User: The target is a Sigma-70 family RNA polymerase sigma factor from a Deltaproteobacteria bacterium, possibly one domain of it: MRRERIVLDKTLRSLRKGRRDPAFREALEELHATCYRYLLQQLLPRLDQEAQVVVGEFFLDFLRRKRYLEIPREEEAARRWFFKEVAHFVLDRLRICAS
The binder is a 63-residue miniprotein that starts as: NPELSEEGRRINRLIFRIILYVYETGYEDEFERVLRRMLRGKPSAREILEILERFLEEIRRRN

Here is the predicted structure of the unmutated complex.
Amino acid sequence: MRRERIVLDKTLRSLRKGRRDPAFREALEELHATCYRYLLQQLLPRLDQEAQVVVGEFFLDFLRRKRYLEIPREEEAARRWFFKEVAHFVLDRLRICAS
Amino acid sequence: NPELSEEGRRINRLIFRIILYVYETGYEDEFERVLRRMLRGKPSAREILEILERFLEEIRRRN
Repeated sequence: MRRERIVLDKTLRSLRKGRRDPAFREALEELHATCYRYLLQQLLPRLDQEAQVVVGEFFLDFLRRKRYLEIPREEEAARRWFFKEVAHFVLDRLRICAS
Repeated sequence: NPELSEEGRRINRLIFRIILYVYETGYEDEFERVLRRMLRGKPSAREILEILERFLEEIRRRN
């Protein structure tokens, strides 16, 4: 738990610096894996293949609109921002409450 | 602590690879349409892998 938060904070910091940061690609890959694991844990068993596709849509949009530049500087705010953004995106697309 | 199936890990890795590729080559809109079509069709993991692999091969062939 504590180690995972430290890794996430470093990941979000690297992404906030933008594409020129040498750790950007690795940070993006790490965030993608972390996001899927947490969402799967929260939405299991309903979301398997569909969740993977929606997470893909989120990250495509994240890159296209350069949303990594919107990551707050403060670590706790950055974590809250990210999980709120992905949760809203995924739940809206999957309409879990409507099903 | 749930873990991805082997097929799930392959899907996850392949989507990420394609995202990076289309972002650099300018095919983001085309990939977005593929992802949305797949979500509407509710495909199996095998079908997802086939669609993703065909898409990646097609884009690589164009470049």
Structures and verdicts on binding alike come from computation here, and none of them has been measured at the bench. The first candidate is K42->I, in the binder's loop between helices 2 and 3. What does it do?

Expert: The modelled interaction gets weaker, so K42 stays. In the parent sequence, the binder's K42 only grazes the target's E50. I42 sits more firmly against E50, but the binder's A45, at the start of helix 3, loses its contact with the target's Q49. A likely reason is charge: lysine suits an acidic neighbour, while isoleucine offers it only a greasy surface.

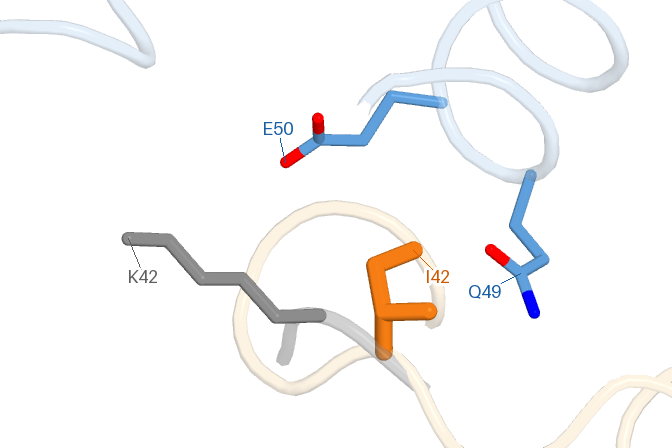
K42->I in close-up beside the target's Q49 and E50, with the old side chain in gray, the new one in orange and the target's residues in blue. Throughout, dashed lines are the polar contacts of just the one model drawn; a bond that most other predictions lack is treated as absent in the text.

User: Next, a pair: I11->M in helix 1 and E28->K near the start of helix 2. How does that candidate fare?

Expert: Predicted affinity falls sharply, and neither replacement is kept. In the parent sequence, I11 lies against the target's Q52, and E28 rests on the target's L60. The model doesn't place the changed binder reliably, so the new contacts can't be read. One possible factor is the charge reversal at position 28, since the target's positively charged R64 is close to that part of helix 2. The two replacements came together, so the loss can't be assigned to either.

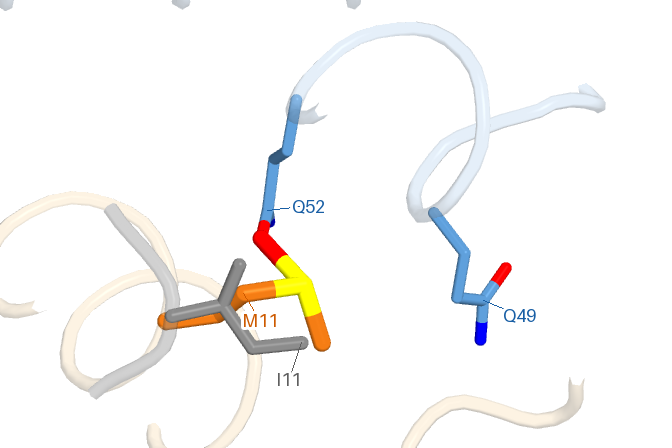
I11->M in close-up, with the target's Q49 and Q52.

User: Another pair: L20->Q, midway along helix 1, and D29->W, in helix 2. What happens?

Expert: The modelled interaction gets weaker, and the parent sequence stands. Before the change, L20 packs against the target's R25, while D29 forms a salt bridge with the target's R64. The pose of the new version is too uncertain to show what replaces those contacts. Tryptophan has no negative charge with which to keep the salt bridge, which probably contributes, but the share belonging to L20->Q remains unknown.

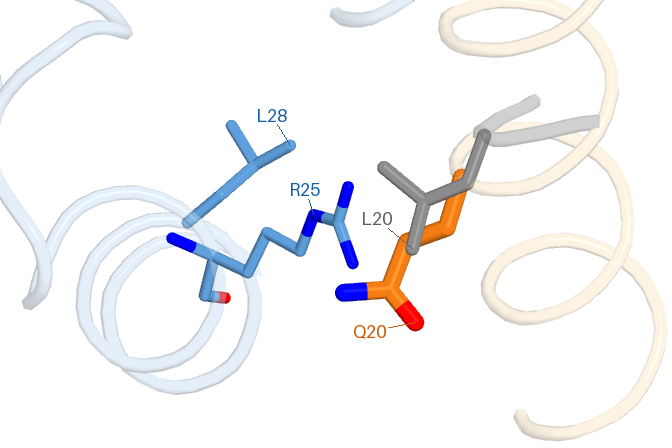
L20->Q in close-up, with the target's R25 and L28.

User: Now a single replacement, M38->Y, further along helix 2. M38 is a flexible, greasy side chain. Does an aromatic ring suit that spot?

Expert: Not according to the model: predicted affinity drops by a large margin, and M38 is retained. That is striking, because M38 makes only slight contact with the target's V53. No trustworthy pose is available for Y38, so the contacts don't explain the size of the drop. Tyrosine's bulk may be hard to accommodate there, but that is only an inference.

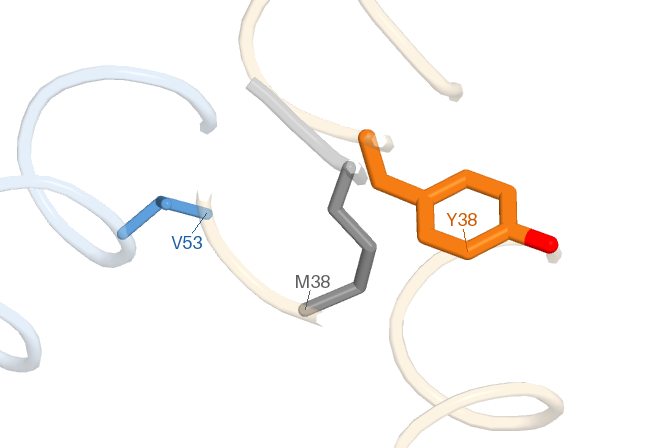
M38->Y in close-up, with the target's V53.

User: Consider I19->V in helix 1, which trims a greasy side chain by one carbon. What is the effect?

Expert: The modelled interaction gets stronger, and V19 is carried forward. I19 packs on the target's G56. V19 instead meets the target's F59 and L60, two greasy residues. Nearby, the binder's I15 picks up the target's V53, and its F16 picks up F59. The smaller side chain may let this part of helix 1 settle better against the target's greasy surface.

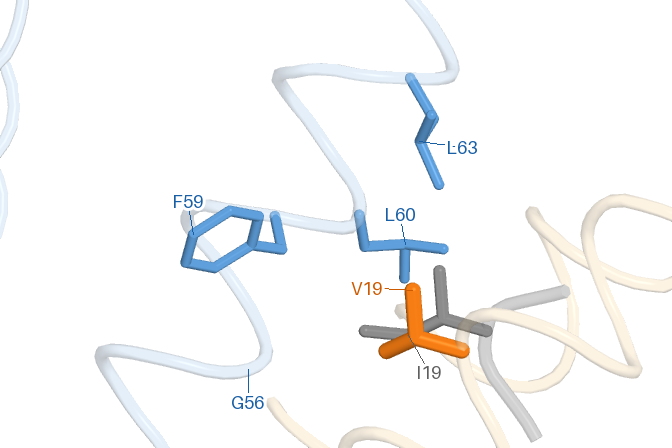
I19->V in close-up, with the target's G56, F59, L60 and L63.

User: With V19 in the parent sequence, take N12->S, also in helix 1. Asparagine is polar, and serine is a smaller polar residue. Does the change matter?

Expert: Hardly: predicted affinity stays about level, and N12 is kept. N12 hydrogen-bonds to the target's H32 and touches the target's Y36 and Q52. S12 retains only the Y36 contact. Elsewhere, the binder's L39 gains a contact with the target's C97, which might offset some of what is lost. The model therefore doesn't seem to lean heavily on the hydrogen bond to H32.

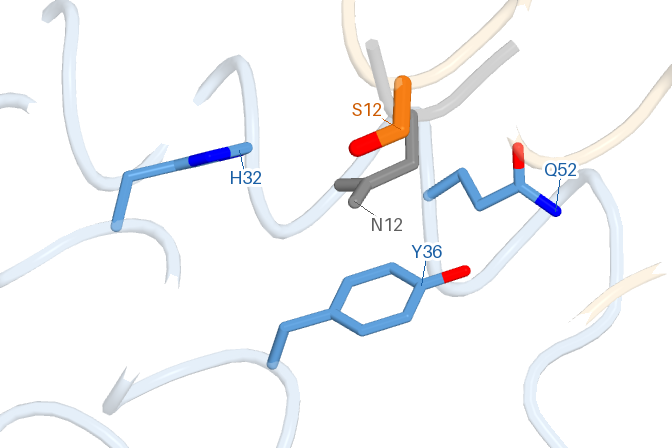
N12->S in close-up, with the target's H32, Y36 and Q52.

User: The next candidate joins N1->V, at the binder's first residue, with Y23->V, towards the end of helix 1. What do the predictions say?

Expert: They show no real difference, so the parent sequence is unchanged. N1 has no lasting contact with the target, and neither does V1. Y23 hydrogen-bonds to the target's R19 and packs on both R19 and L63; V23 keeps only L63. The binder's F16 also loses the target's F59. Valine can still offer a greasy surface to L63, which may be why the loss of the R19 contacts costs so little.

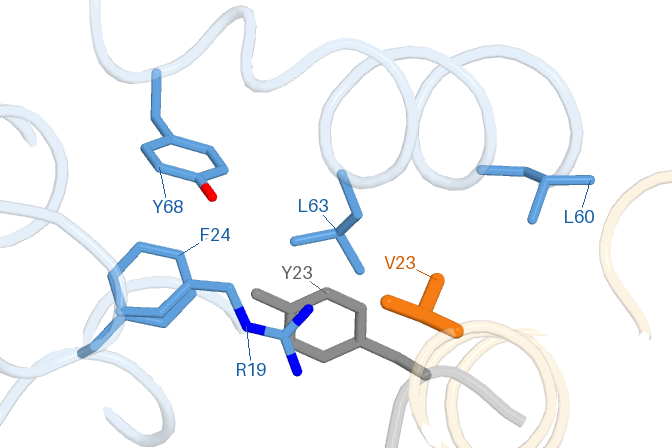
Y23->V in close-up, with the target's R19, F24, L60, L63 and Y68.

User: Staying at that position, what about Y23->D alone? It swaps a large aromatic ring for a small, negatively charged side chain.

Expert: The modelled interaction gets stronger, and D23 joins V19 in the parent sequence. Y23's hydrogen bond to the target's R19 gives way to a salt bridge between D23 and R19, while the contact with the target's L63 remains. The backbone of the binder's R36 also gains a hydrogen bond to the target's E57. Opposite charges offer a simple reason for the gain: aspartate can pair with R19 in a way that neither tyrosine nor valine can.

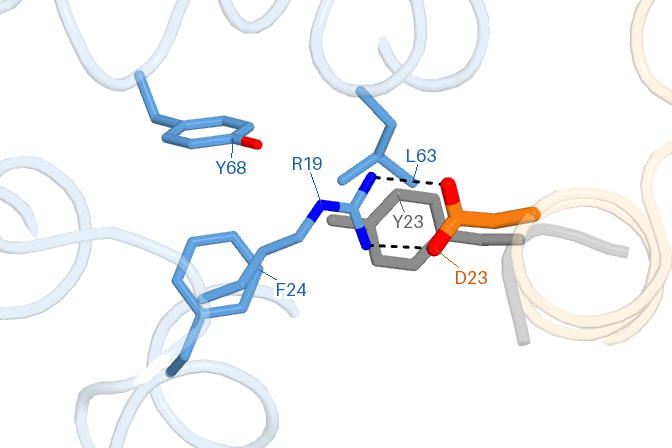
Y23->D in close-up, with the target's R19, F24, L63 and Y68.

User: E32->Y removes a negative charge from helix 2 and adds an aromatic ring. How does it turn out?

Expert: Predicted affinity falls, and E32 stays. E32 rests on the target's L60 and forms a salt bridge with the target's R64. Y32 keeps L60 and adds the target's E57, but the salt bridge is gone. The binder also loses two hydrogen bonds elsewhere: S5 to the target's D48, and the R36 backbone to E57. Loss of the charge that pairs with R64 is the likeliest reason, as the extra packing doesn't make up for it.

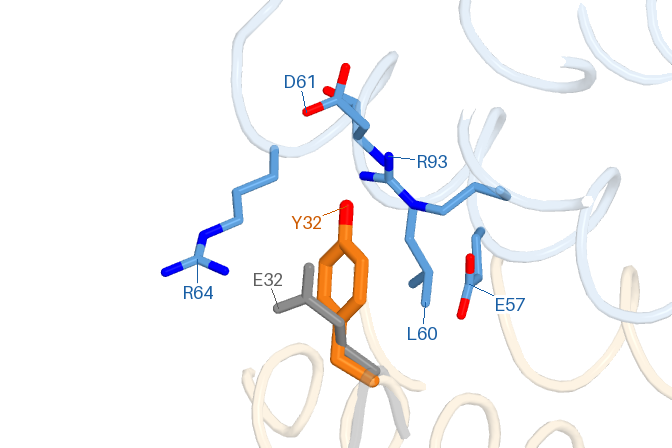
E32->Y in close-up, with the target's E57, L60, D61, R64 and R93.

User: F16->H replaces a greasy ring in helix 1 with a smaller, more polar one. Can histidine stand in for phenylalanine?

Expert: The predictions say no: the modelled interaction gets much weaker, and F16 is retained. Yet F16 packs on the target's L28, E29 and H32, and H16 touches all three and adds a hydrogen bond to H32. The binder's L20 also gains L28, and R36 exchanges its backbone hydrogen bond to the target's E57 for a salt bridge. S5 loses its hydrogen bond to D48. The list of contacts alone doesn't account for so large a loss; histidine's greater polarity, poorly suited to a greasy site, may be part of it.

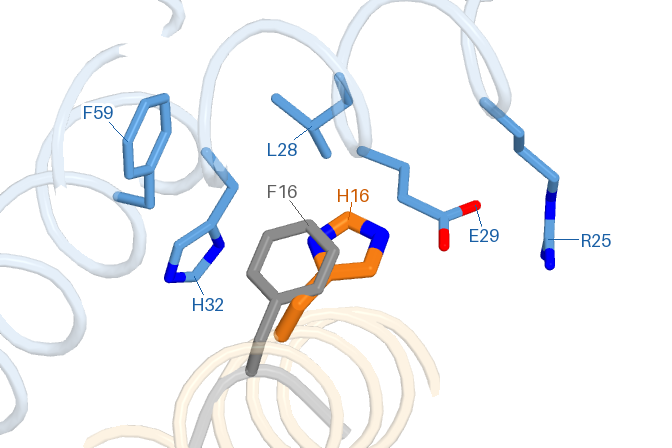
F16->H in close-up, with the target's R25, L28, E29, H32 and F59.

User: Here is another pair: G8->L near the start of helix 1, and E28->T in helix 2. What does this candidate do?

Expert: Predicted affinity rises, and both replacements enter the parent sequence alongside V19 and D23. G8, with no side chain to offer, only brushes the target's Y36, D48 and Q52; L8 packs on the target's D48 and Q49. E28 touches the target's L60, and T28 touches both L60 and R64. The binder's L20 gains the target's L28, and the backbone of P43 hydrogen-bonds to Q49. In exchange, the hydrogen bonds from S5 to D48 and from the R36 backbone to E57 disappear. The added surface at position 8 may help, but the pair doesn't show which replacement matters more.

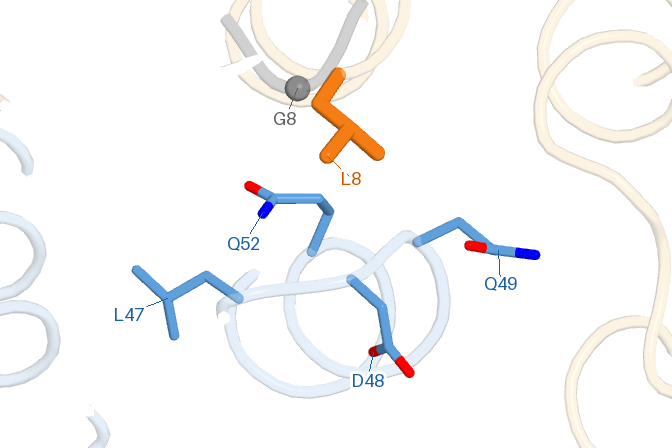
G8->L in close-up, with the target's L47, D48, Q49 and Q52.

User: Back to position 12 with N12->Q, which keeps the same polar group on a longer side chain. Is that tolerated?

Expert: Less well than the original: the modelled interaction gets weaker, and N12 stays. In this parent sequence, N12 packs on the target's Y36 and hydrogen-bonds to the target's Q52. Q12 touches H32 and Y36 but loses that hydrogen bond, and the binder's L20 loses L28. The missing hydrogen bond is not a sufficient explanation, because serine also gave up N12's hydrogen bond, in an earlier parent sequence, at little cost. Glutamine's extra length may be the problem.

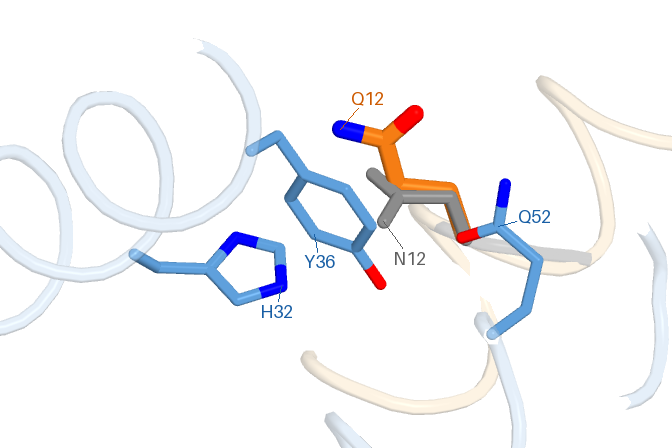
N12->Q in close-up, with the target's H32, Y36 and Q52.

User: Now L8->S in helix 1 together with F31->I in helix 2. What is the result?

Expert: Predicted affinity falls steeply, and both original residues remain. L8 packs on the target's D48 and Q49, while F31 packs on the target's L60. The changed complex has no dependable pose, so its contacts are unknown. Serine offers less greasy surface than leucine, and isoleucine lacks phenylalanine's ring; either change could contribute, and this candidate can't separate them.

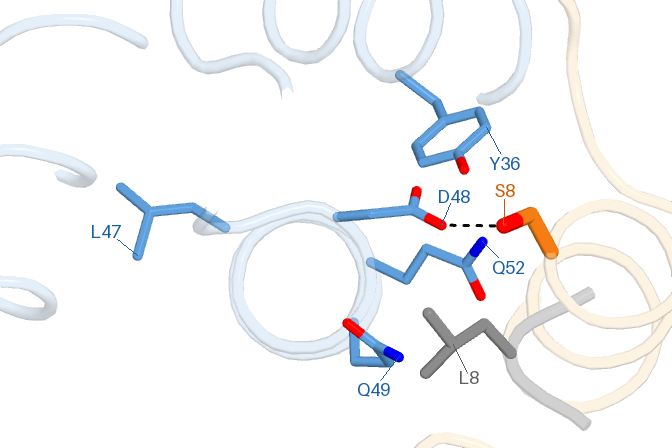
L8->S in close-up, with the target's Y36, L47, D48, Q49 and Q52.

User: The next candidate combines L4->S, in the loop before helix 1, with L8->G. How does it compare?

Expert: The modelled interaction gets weaker, so L4 and L8 both stay. L4 packs on the target's Y36 and L47, but S4 has no lasting contact. L8 loses its hold on D48 and Q49, leaving G8 with a faint touch on Y36 and Q52. The binder's I15 also loses Q52, and the P43 backbone loses its hydrogen bond to Q49. New contacts from R9 to Y36 and from R36 to E57, the latter a salt bridge, don't compensate. The shared loss of greasy surface is a plausible cause, though the two replacements can't be judged apart.

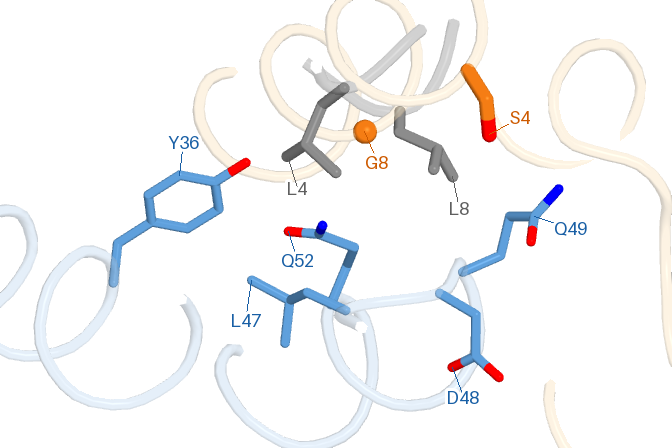
L8->G and L4->S in close-up, with the target's Y36, L47, D48, Q49 and Q52.

User: What about L20->T in helix 1 with D29->S in helix 2?

Expert: Predicted affinity drops by a wide margin, and neither is adopted. L20 packs on the target's R25 and L28, whereas T20 makes only light contact with L28. D29's salt bridge with the target's R64 vanishes, and S29 finds no stable partner. Serine is polar but uncharged, so it can't replace that charge pairing. The smaller, more polar threonine may add to the loss, but the effects remain entangled.

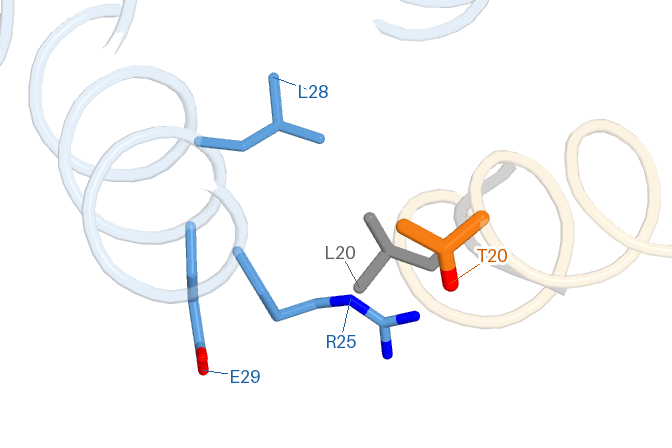
L20->T in close-up, with the target's R25, L28 and E29.

User: F31->H tests position 31 by itself. Does a polar ring work there?

Expert: It fares badly: the modelled interaction gets far weaker, and F31 stays. F31 packs on the target's L60. The model gives no reliable placement for H31, so its own contacts can't be described. A polar ring is probably a poor match for a greasy leucine. Here the large loss does belong to a single replacement.

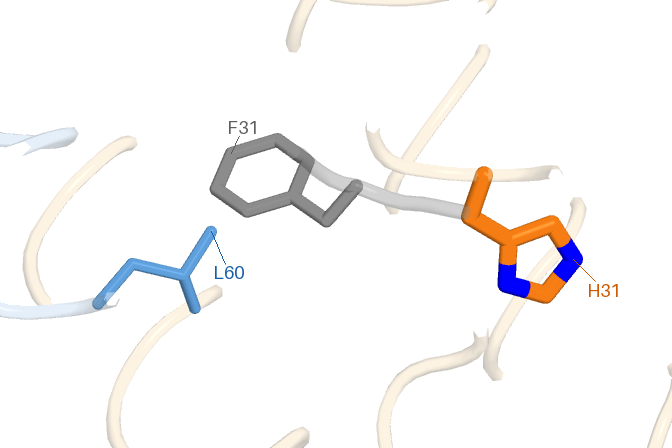
F31->H in close-up, laid onto the earlier design's pose, with the target's L60.

User: And M38->I, which returns to position 38 with a greasy side chain that has no ring?

Expert: Predicted affinity is essentially unchanged, and M38 is kept. Both M38 and I38 just skim the target's V53. The P43 backbone loses its hydrogen bond to the target's Q49, with little apparent effect. Compared with the large drop for tyrosine, this suggests that position 38 accepts a modest greasy side chain more readily than a bulky aromatic one.

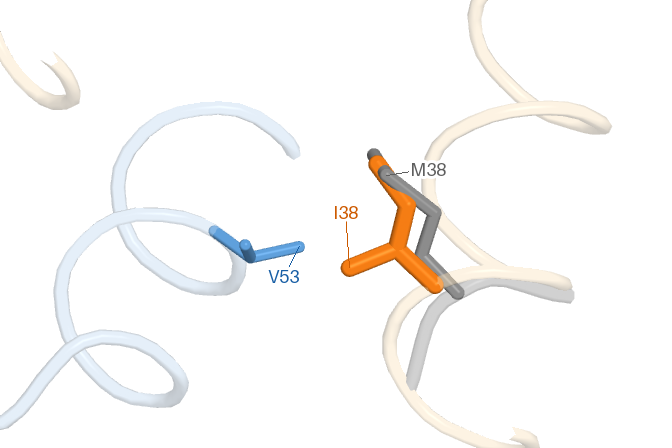
M38->I in close-up, with the target's V53.

User: Which sequence is the overall best, and what does it contain?

Expert: It is the parent sequence carrying G8->L, I19->V, Y23->D and E28->T, and its predicted affinity is far higher than that of the starting design. The full sequence is: NPELSEELRRINRLIFRIVLYVDETGYTDEFERVLRRMLRGKPSAREILEILERFLEEIRRRN

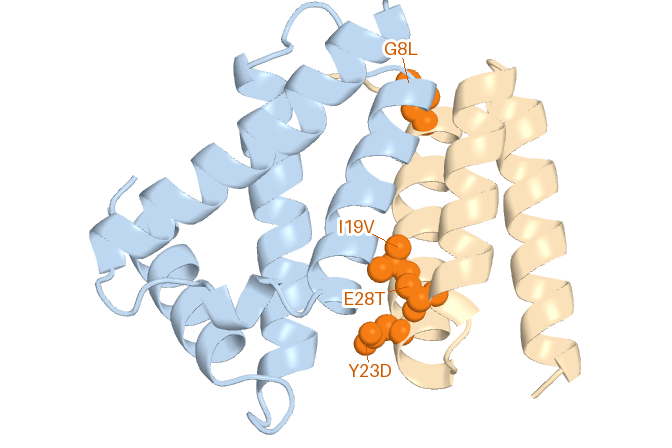
The whole final complex, with the target in pale blue, the binder in pale orange and the side chains that differ from the start shown as orange spheres.

User: What, then, does this target want from a binder?

Expert: The predictions favor a greasy core flanked by well-placed negative charges. In helix 1, F16 should stay a greasy aromatic against the target's L28, H32 and F59, as histidine is heavily penalized. Valine at 19 suits F59 and L60 better than isoleucine does. In helix 2, F31 belongs against L60, and histidine is a poor substitute.

For charge, aspartate at 23 pairs with the target's R19 and is favored over tyrosine, while E32 pairs with R64 and shouldn't give way to tyrosine. D29 also pairs with R64, and L20 covers R25 and L28. Both look worth keeping, but they were only ever changed together, so their separate importance is unsettled.

At the other end of the interface, leucines at 4 and 8 cover Y36, L47, D48 and Q49. Evidence for them is favorable but comes only from paired replacements, as does the case for threonine at 28 and for keeping I11. At 12, asparagine or the smaller serine is predicted to serve better than the longer glutamine. At 38, methionine and isoleucine are about equal, while tyrosine is best avoided. Lysine at 42, near the target's E50, is preferred to isoleucine.

The broader lesson is to match greasy with greasy and negative with positive, and not to judge by the number of contacts alone: H16 kept its listed neighbours and still fared much worse in the model.